Mutating a nanobody against an ArsR-type helix-turn-helix protein

The target is an HTH arsR-type domain-containing protein from unclassified Flavobacteriales, and the sequence here may be one domain of it. The binder is a 121-residue nanobody.

Target sequence: MINKDNRITQTASLLKAIGHPIRVDIILCLSQNRNMTVTELCNTLDVPQPILSLHLGVLRKLNVLAVKKSGKRSIYSVLDISVKQIINIIYHTRISN

Starting nanobody: QVQLQESGGGLVQAGGSLRLSCTYSGQLSRFAKFGWFRQAPGKERETVATISLAYGYTQYADAVKGRFTISRDNAKDTVYLEMNSLKPEDTAVYYCASRDPSRKSPEFTNWGQGTQVTVSS

Folding the sequences together gives this model.
């Protein structure tokens, strides 16, 4: 009988994937601004668009972010409310200013 | 209010080197961008190099690629421009500038007074 708890591994993988400085900053930024285009995120975070797009792709594939197409624009928002809350709690309450 | 102060300018022979420093004070967003700009007499001010404060991403004007290096030292609140293989065409007043983050296309709004670089043949 296979007796594995894959939830531990899945939780660890999610935390590892979101634990990049740029990806944390994306989540924080979208927490303050409900919806942002890729261009708006690039301007706010001062990250080159090709690099930012790679990080957005990682977060979208993990279902942390949602994307909506509006014409030629891609509009991102936070989909995973638990990830949003965890990142905001750690950033605002556990890390000293 | 961010205050910027350039130093390190001067007279140098063609082929020589200089290092410019830009020391800043005041509160900056961690997403601020710094740039070095230059203006020769009778010409428009042009971007030389920029650096992202948070992530260290750099951009260079084509005319200086391979010769100039922008860097930052966050412990000293200083941004540098290392200028090598200087040419008479590099003669200009060099300005340090910073910009704060913006959802729209942000502009550089904080400027230093400038430091003269003169490259003689």
């Amino acid at each position: 009988m296979i007796n594995k708890d894959n939830r531990i591994t899945q939780t660890a993988s999610l935390l590892k994937a979101i634990g990049h400085p740029i990806r944390v900053d994306i989540i924080l930024c979208l927490s303050q601004n409900r919806n942002m285009t890729v261009t708006e995120l690039c301007n706010t975070l001062d990250v080159p668009q090709p690099i930012l797009s790679l990080h957005l792709g990682v977060l979208r594939k993990l279902n942390v972010l949602a994307v909506k197409k509006s014409g030629k624009r891609s509009i991102y928002s936070v989909l995973d409310i638990s990830v949003k809350q965890i990142i905001n709690i750690i950033y605002h309450t556990r890390i000293s200013n | 209010q961010v205050q910027l102060q350039e130093s390190g300018g001067g007279l140098v022979q063609a082929g020589g080197s200089l290092r410019l420093s830009c020391t800043y004070s005041g509160q900056l967003s961690r997403f601020a961008k710094f740039g070095w700009f230059r203006q020769a007499p009778g010409k428009e001010r042009e971007t030389v190099a920029t650096i992202s404060l948070a992530y260290g991403y750099t951009q260079y004007a084509d005319a200086v690629k391979g010769r100039f290096t922008i860097s930052r030292d966050n412990a000293k609140d200083t941004v540098y421009l290392e200028m090598n293989s200087l040419k008479p065409e590099d003669t200009a007043v060099y300005y340090c500038a910073s910009r704060d983050p913006s959802r729209k296309s942000p502009e550089f709004t904080n400027w230093g007074q400038g430091t003269q670089v003169t490259v003689s043949s």

The site on the target combines helical residues (I22, D25, E40, N43, T44, L45, I51) with loop residues (N33, N35, M36, D46, V47, P48). Numbering is sequential along each chain, with no antibody scheme applied.

Nobody has measured binding here: every structure and outcome is a computed prediction. Each candidate adds one nanobody mutation to the incumbent, the best design so far, and is compared with it.

1. Problem: What does Y55F do in CDR2? Solution: It gives a much poorer predicted binder. Y55 rests against target I22 and V47 and hydrogen-bonds to target D25. Phenylalanine keeps the ring but lacks the hydroxyl, and the model cannot place the candidate reliably, suggesting that the hydrogen bond matters.

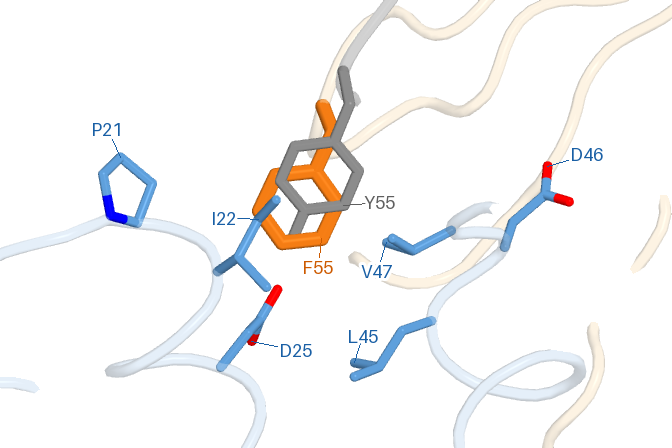
Y55F near target I22, D25 and V47, with the old side chain gray, the new one orange and target residues blue. Dashes in these pictures mark polar contacts in a single prediction; the text goes by what most predictions agree on, which may be fewer bonds.

2. Problem: How does Y57I, also in CDR2, compare? Solution: It comes out behind in the prediction. Y57 covers a hydrophobic patch of target I22, V47, P48 and I51. With isoleucine the binding mode is uncertain, perhaps because a short, branched chain cannot span that surface.

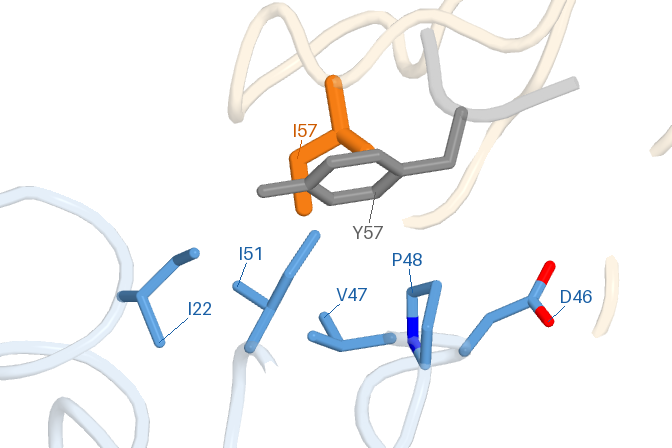
Y57I beside target I22, V47, P48 and I51.

3. Problem: What about Y57A? Solution: This is predicted to destabilize the complex severely. No trustworthy pose emerges, and a lone methyl group presumably leaves the target's hydrophobic patch bare.

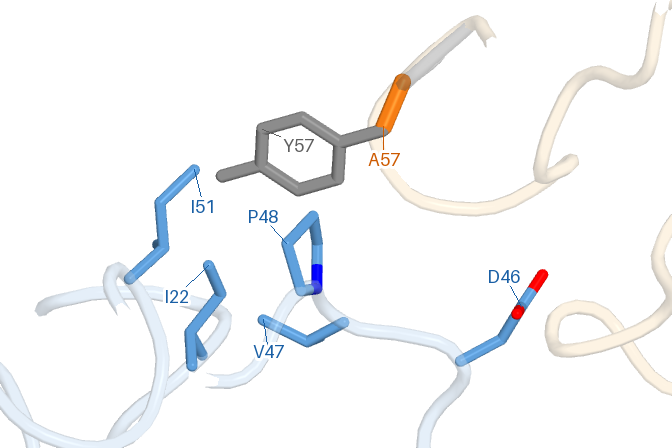
Y57A overlaid on the incumbent's pose, near target I22, V47, P48 and I51.

4. Problem: What is the effect of S102R in CDR3? Solution: The candidate falls far behind in the prediction, with no dependable placement. S102 only grazes target E40, N43 and T44, so lost contacts explain little. Arginine's bulk may disturb the loop.

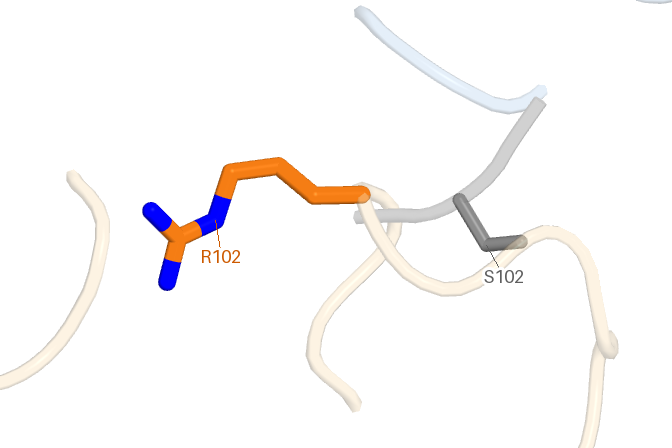
S102R overlaid on the incumbent's pose, with no target residue close enough to draw.

5. Problem: How does R103M fare in CDR3? Solution: It is a far poorer predicted binder. R103 forms a salt bridge with target E40, lies against M36 and E40, and hydrogen-bonds to the N35 backbone, while its own backbone bonds to target N43. Methionine is long but lacks the charged, hydrogen-donating tip, which may be why the pose becomes unreliable.

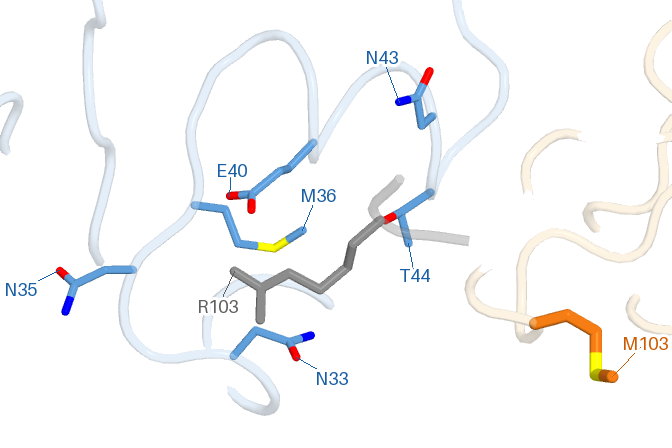
R103M overlaid on the incumbent's pose, near target N35, M36, E40 and N43.

6. Problem: And R103N? Solution: The mutation is predicted to destabilize the complex greatly, again leaving the pose in doubt. Asparagine can donate hydrogen bonds, but it is short and neutral, so polarity alone seems insufficient beside target E40.

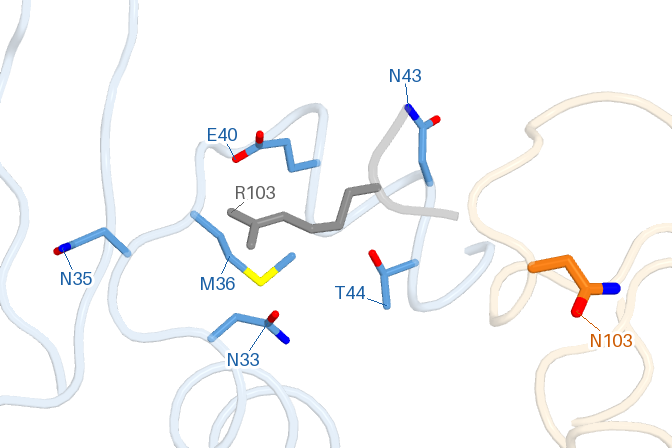
R103N overlaid on the incumbent's pose, near target N35, M36, E40 and N43.

7. Problem: What happens with Y57Q in CDR2? Solution: The prediction puts it far behind, and the model settles on no convincing arrangement. A flexible, polar amide is probably a poor substitute for a ring against target I22, V47, P48 and I51.

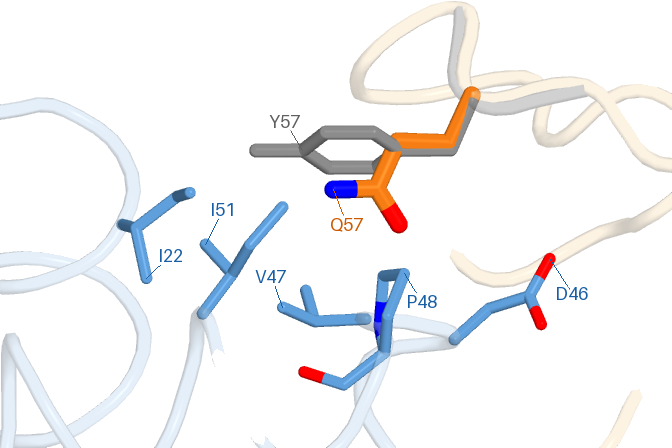
Y57Q overlaid on the incumbent's pose, near target I22, V47, P48 and I51.

8. Problem: What does K104R do in CDR3? Solution: It makes a better predicted binder and becomes the incumbent. Lysine and arginine both carry a positive charge, and both hydrogen-bond to target N43 through their backbone. The unchanged contact does not explain the gain.

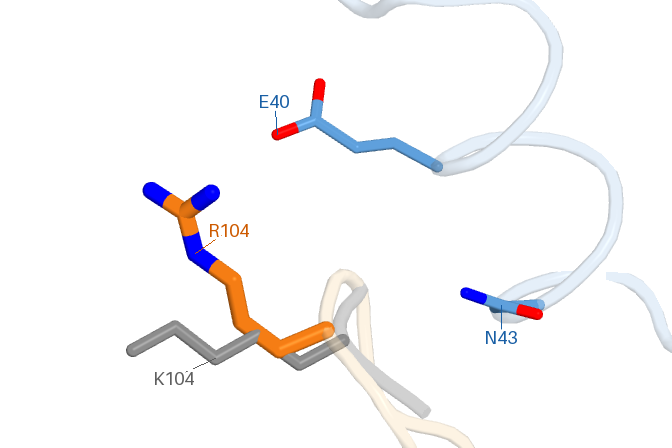
K104R near target E40 and N43.

9. Problem: How does D100N in CDR3 compare? Solution: It comes out ahead in the prediction and joins K104R in the incumbent. Neither side chain touches the target consistently, and the backbone hydrogen bonds from binder R103 and R104 to target N43 disappear. Contacts do not account for the result, though shedding a negative charge might help near target E40 and D46.

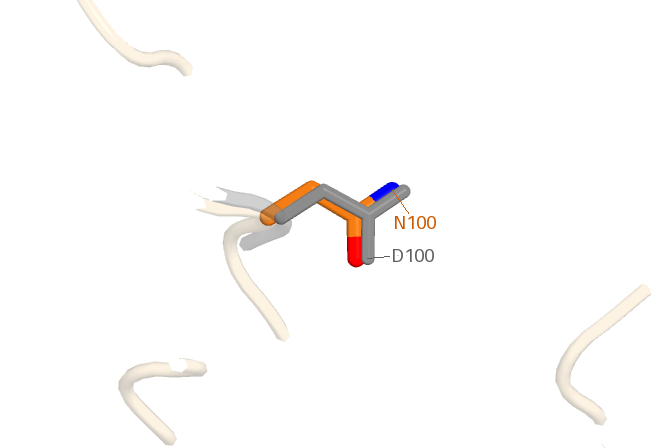
D100N, with no target residue close enough to draw.

10. Problem: What about S102L in CDR3? Solution: A much poorer predicted binder results, with an uncertain pose. The serine now merely brushes target N43 and T44. Since charged arginine and hydrophobic leucine both lose, the position may simply need a small residue.

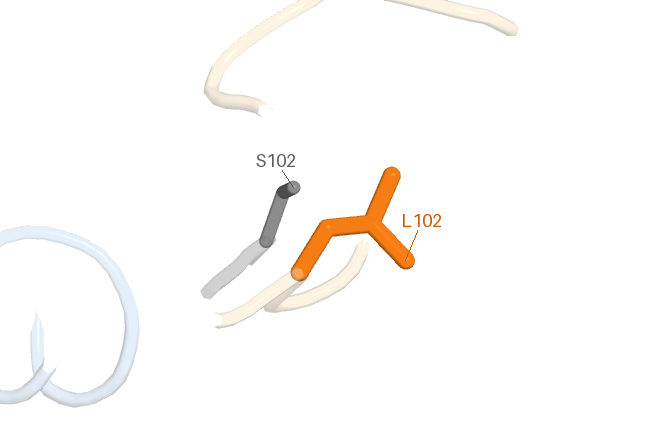
S102L, with no target residue close enough to draw.

11. Problem: How does Y55F fare on the updated incumbent? Solution: Once more it lands far behind in the prediction, without a reliable pose. Y55 still touches target I22 and V47 and bonds to D25, so the repeat supports a role for its hydroxyl.

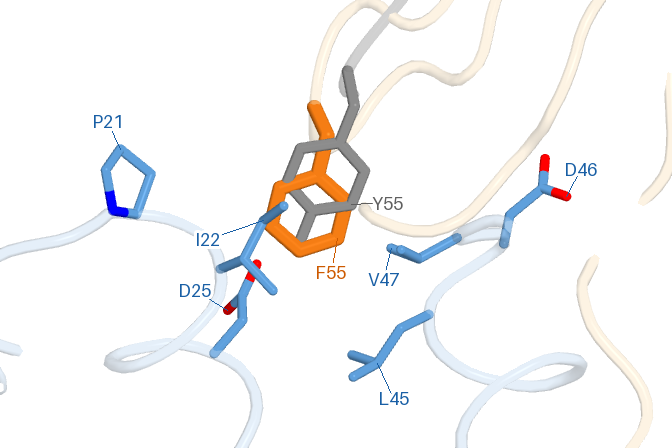
Y55F near target I22, D25 and V47.

12. Problem: What is the effect of R99Y in CDR3? Solution: It is predicted to destabilize the complex sharply. R99 forms a salt bridge with target D46, which neutral tyrosine cannot reproduce. That loss plausibly explains why the model no longer docks the nanobody convincingly.

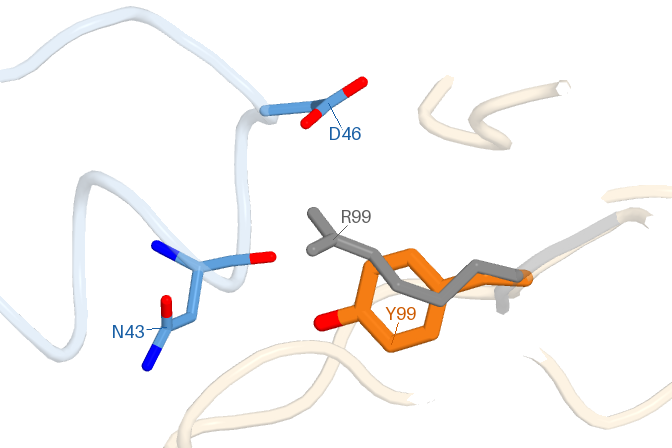
R99Y overlaid on the incumbent's pose, near target N43 and D46.

13. Problem: What does L53F do in CDR2? Solution: The candidate is a poorer predicted binder. Both side chains hardly reach target D46. Binder Y57 picks up target V47, and R104 regains its backbone bond to target N43, so the contacts leave the decline unexplained.

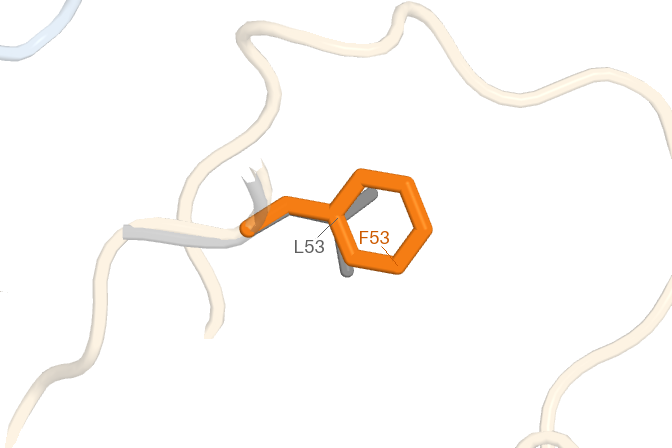
L53F, with no target residue close enough to draw.

14. Problem: How does R103T compare in CDR3? Solution: It comes out behind in the prediction. Threonine still touches target E40 but gives up the salt bridge, the M36 contact and the bond to the N35 backbone. Binder R104 recovers its backbone bond to target N43, apparently too little to replace arginine's reach and charge.

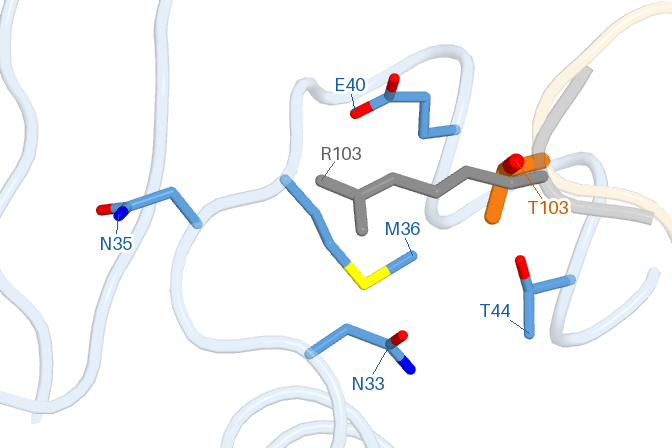
R103T near target N35, M36 and E40.

15. Problem: What happens with Y57F in CDR2? Solution: This is predicted to stabilize the complex, and the candidate takes over as incumbent. Tyrosine here contacts target I22, P48 and I51, and phenylalanine keeps those while adding V47. Without the hydroxyl, the ring may settle more comfortably on the nonpolar patch.

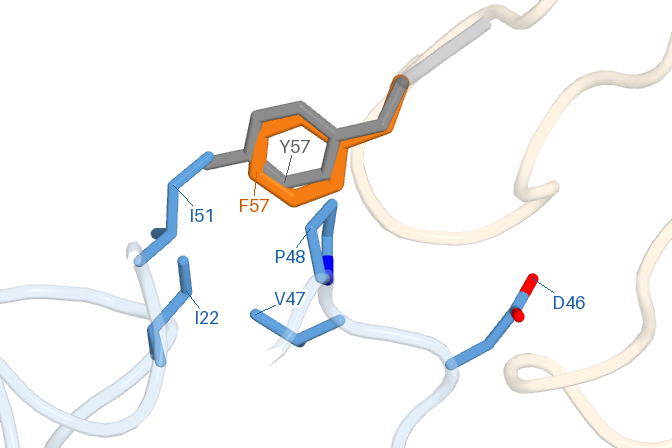
Y57F beside target I22, V47, P48 and I51.

16. Problem: How does F31I fare in CDR1? Solution: It gives a far poorer predicted binder. F31 lies against target D25 and L45, whereas isoleucine holds no lasting contact, probably for lack of reach. Elsewhere, binder P106 loses target N43 and R99 gains a hydrogen bond to that residue's backbone, hinting at a shifted fit.

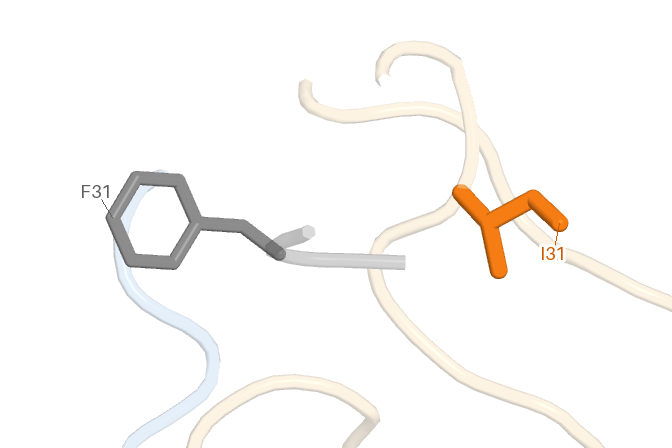
F31I with the old binder overlaid on the new pose and no target residue close enough to draw.

17. Problem: What about S52L in CDR2? Solution: In the prediction it trails by a wide margin, and its placement is doubtful. The small, polar S52 sits against target D46. Leucine likely crowds that spot and puts a hydrophobic group beside a charge.

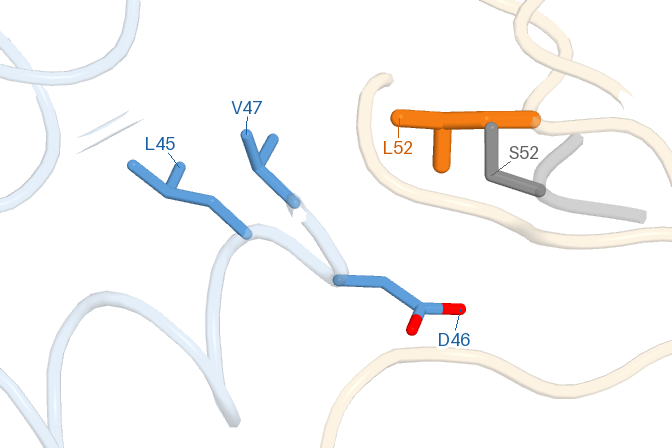
S52L near target L45, D46 and V47.

18. Problem: What does Y55R do in CDR2? Solution: It is predicted to destabilize the complex heavily, with no credible pose. Arginine could in principle pair with target D25, but it lacks tyrosine's ring for I22 and V47. Taken with Y55F, this suggests that both ring and hydroxyl are needed.

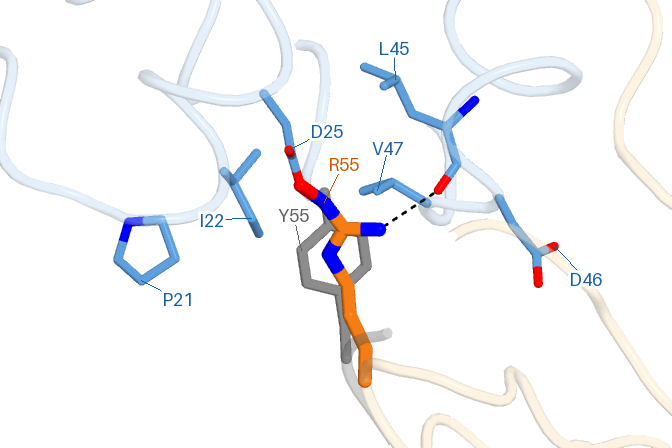
Y55R near target I22, D25 and V47.

19. Problem: How does F57L in CDR2 compare? Solution: It comes out far behind in the prediction. Leucine retains target V47 and I51 but loses I22 and P48, and binder S52 lets go of target D46. Binder Y55 gains packing with target P21 and D25, and R103 a hydrogen bond to target N33, but these seem not to offset the missing ring.

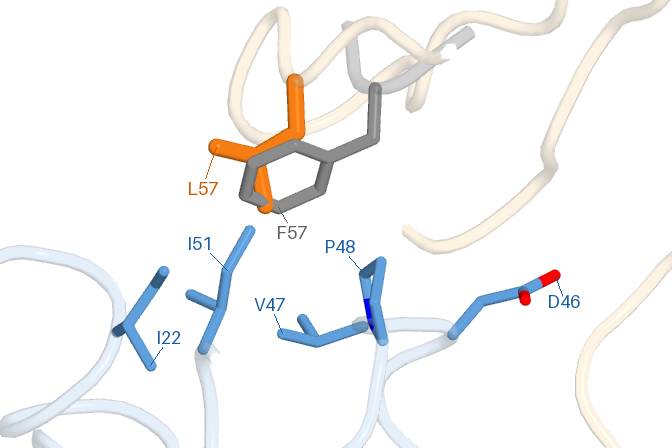
F57L beside target I22, V47, P48 and I51.

The best design carries K104R, D100N and Y57F. It is a far better predicted binder than the starting nanobody, though its modelled interface is only moderately confident.

Final nanobody: QVQLQESGGGLVQAGGSLRLSCTYSGQLSRFAKFGWFRQAPGKERETVATISLAYGFTQYADAVKGRFTISRDNAKDTVYLEMNSLKPEDTAVYYCASRNPSRRSPEFTNWGQGTQVTVSS

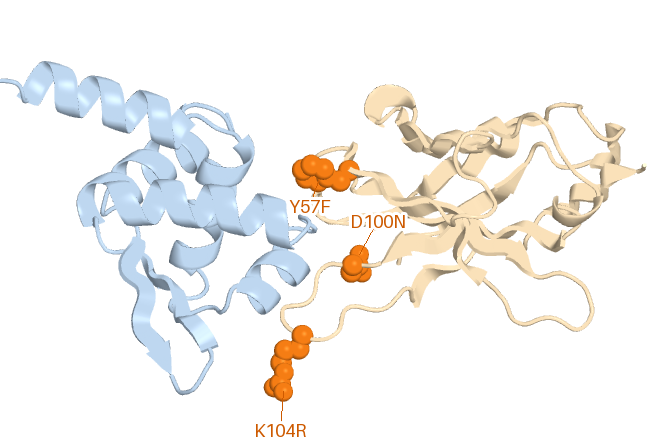
The final complex, with the target pale blue, the binder pale orange and the mutated side chains as orange spheres.

Against this target, the predictions favor aromatic rings on the hydrophobic surfaces and positive charges facing the acidic residues. Binder position 57 does best with phenylalanine over target I22, V47, P48 and I51. Position 55 prefers tyrosine, whose hydroxyl reaches target D25, and position 31 prefers phenylalanine against target D25 and L45. Arginine suits position 103, opposite target E40, and position 99, opposite target D46.

Binder R30 and K33 also form salt bridges, with target D25 and D46 respectively, while binder P101 and P106 rest on target T44 and N43. None of these binder residues was mutated, so their importance is untested. The model also prefers asparagine at binder position 100 and arginine at 104, for reasons the contacts do not reveal.

The predictions argue against replacing the interface rings with non-aromatic side chains, removing the Y55 hydroxyl, neutralizing R99 or R103, and adding bulk at binder positions 52, 53 or 102.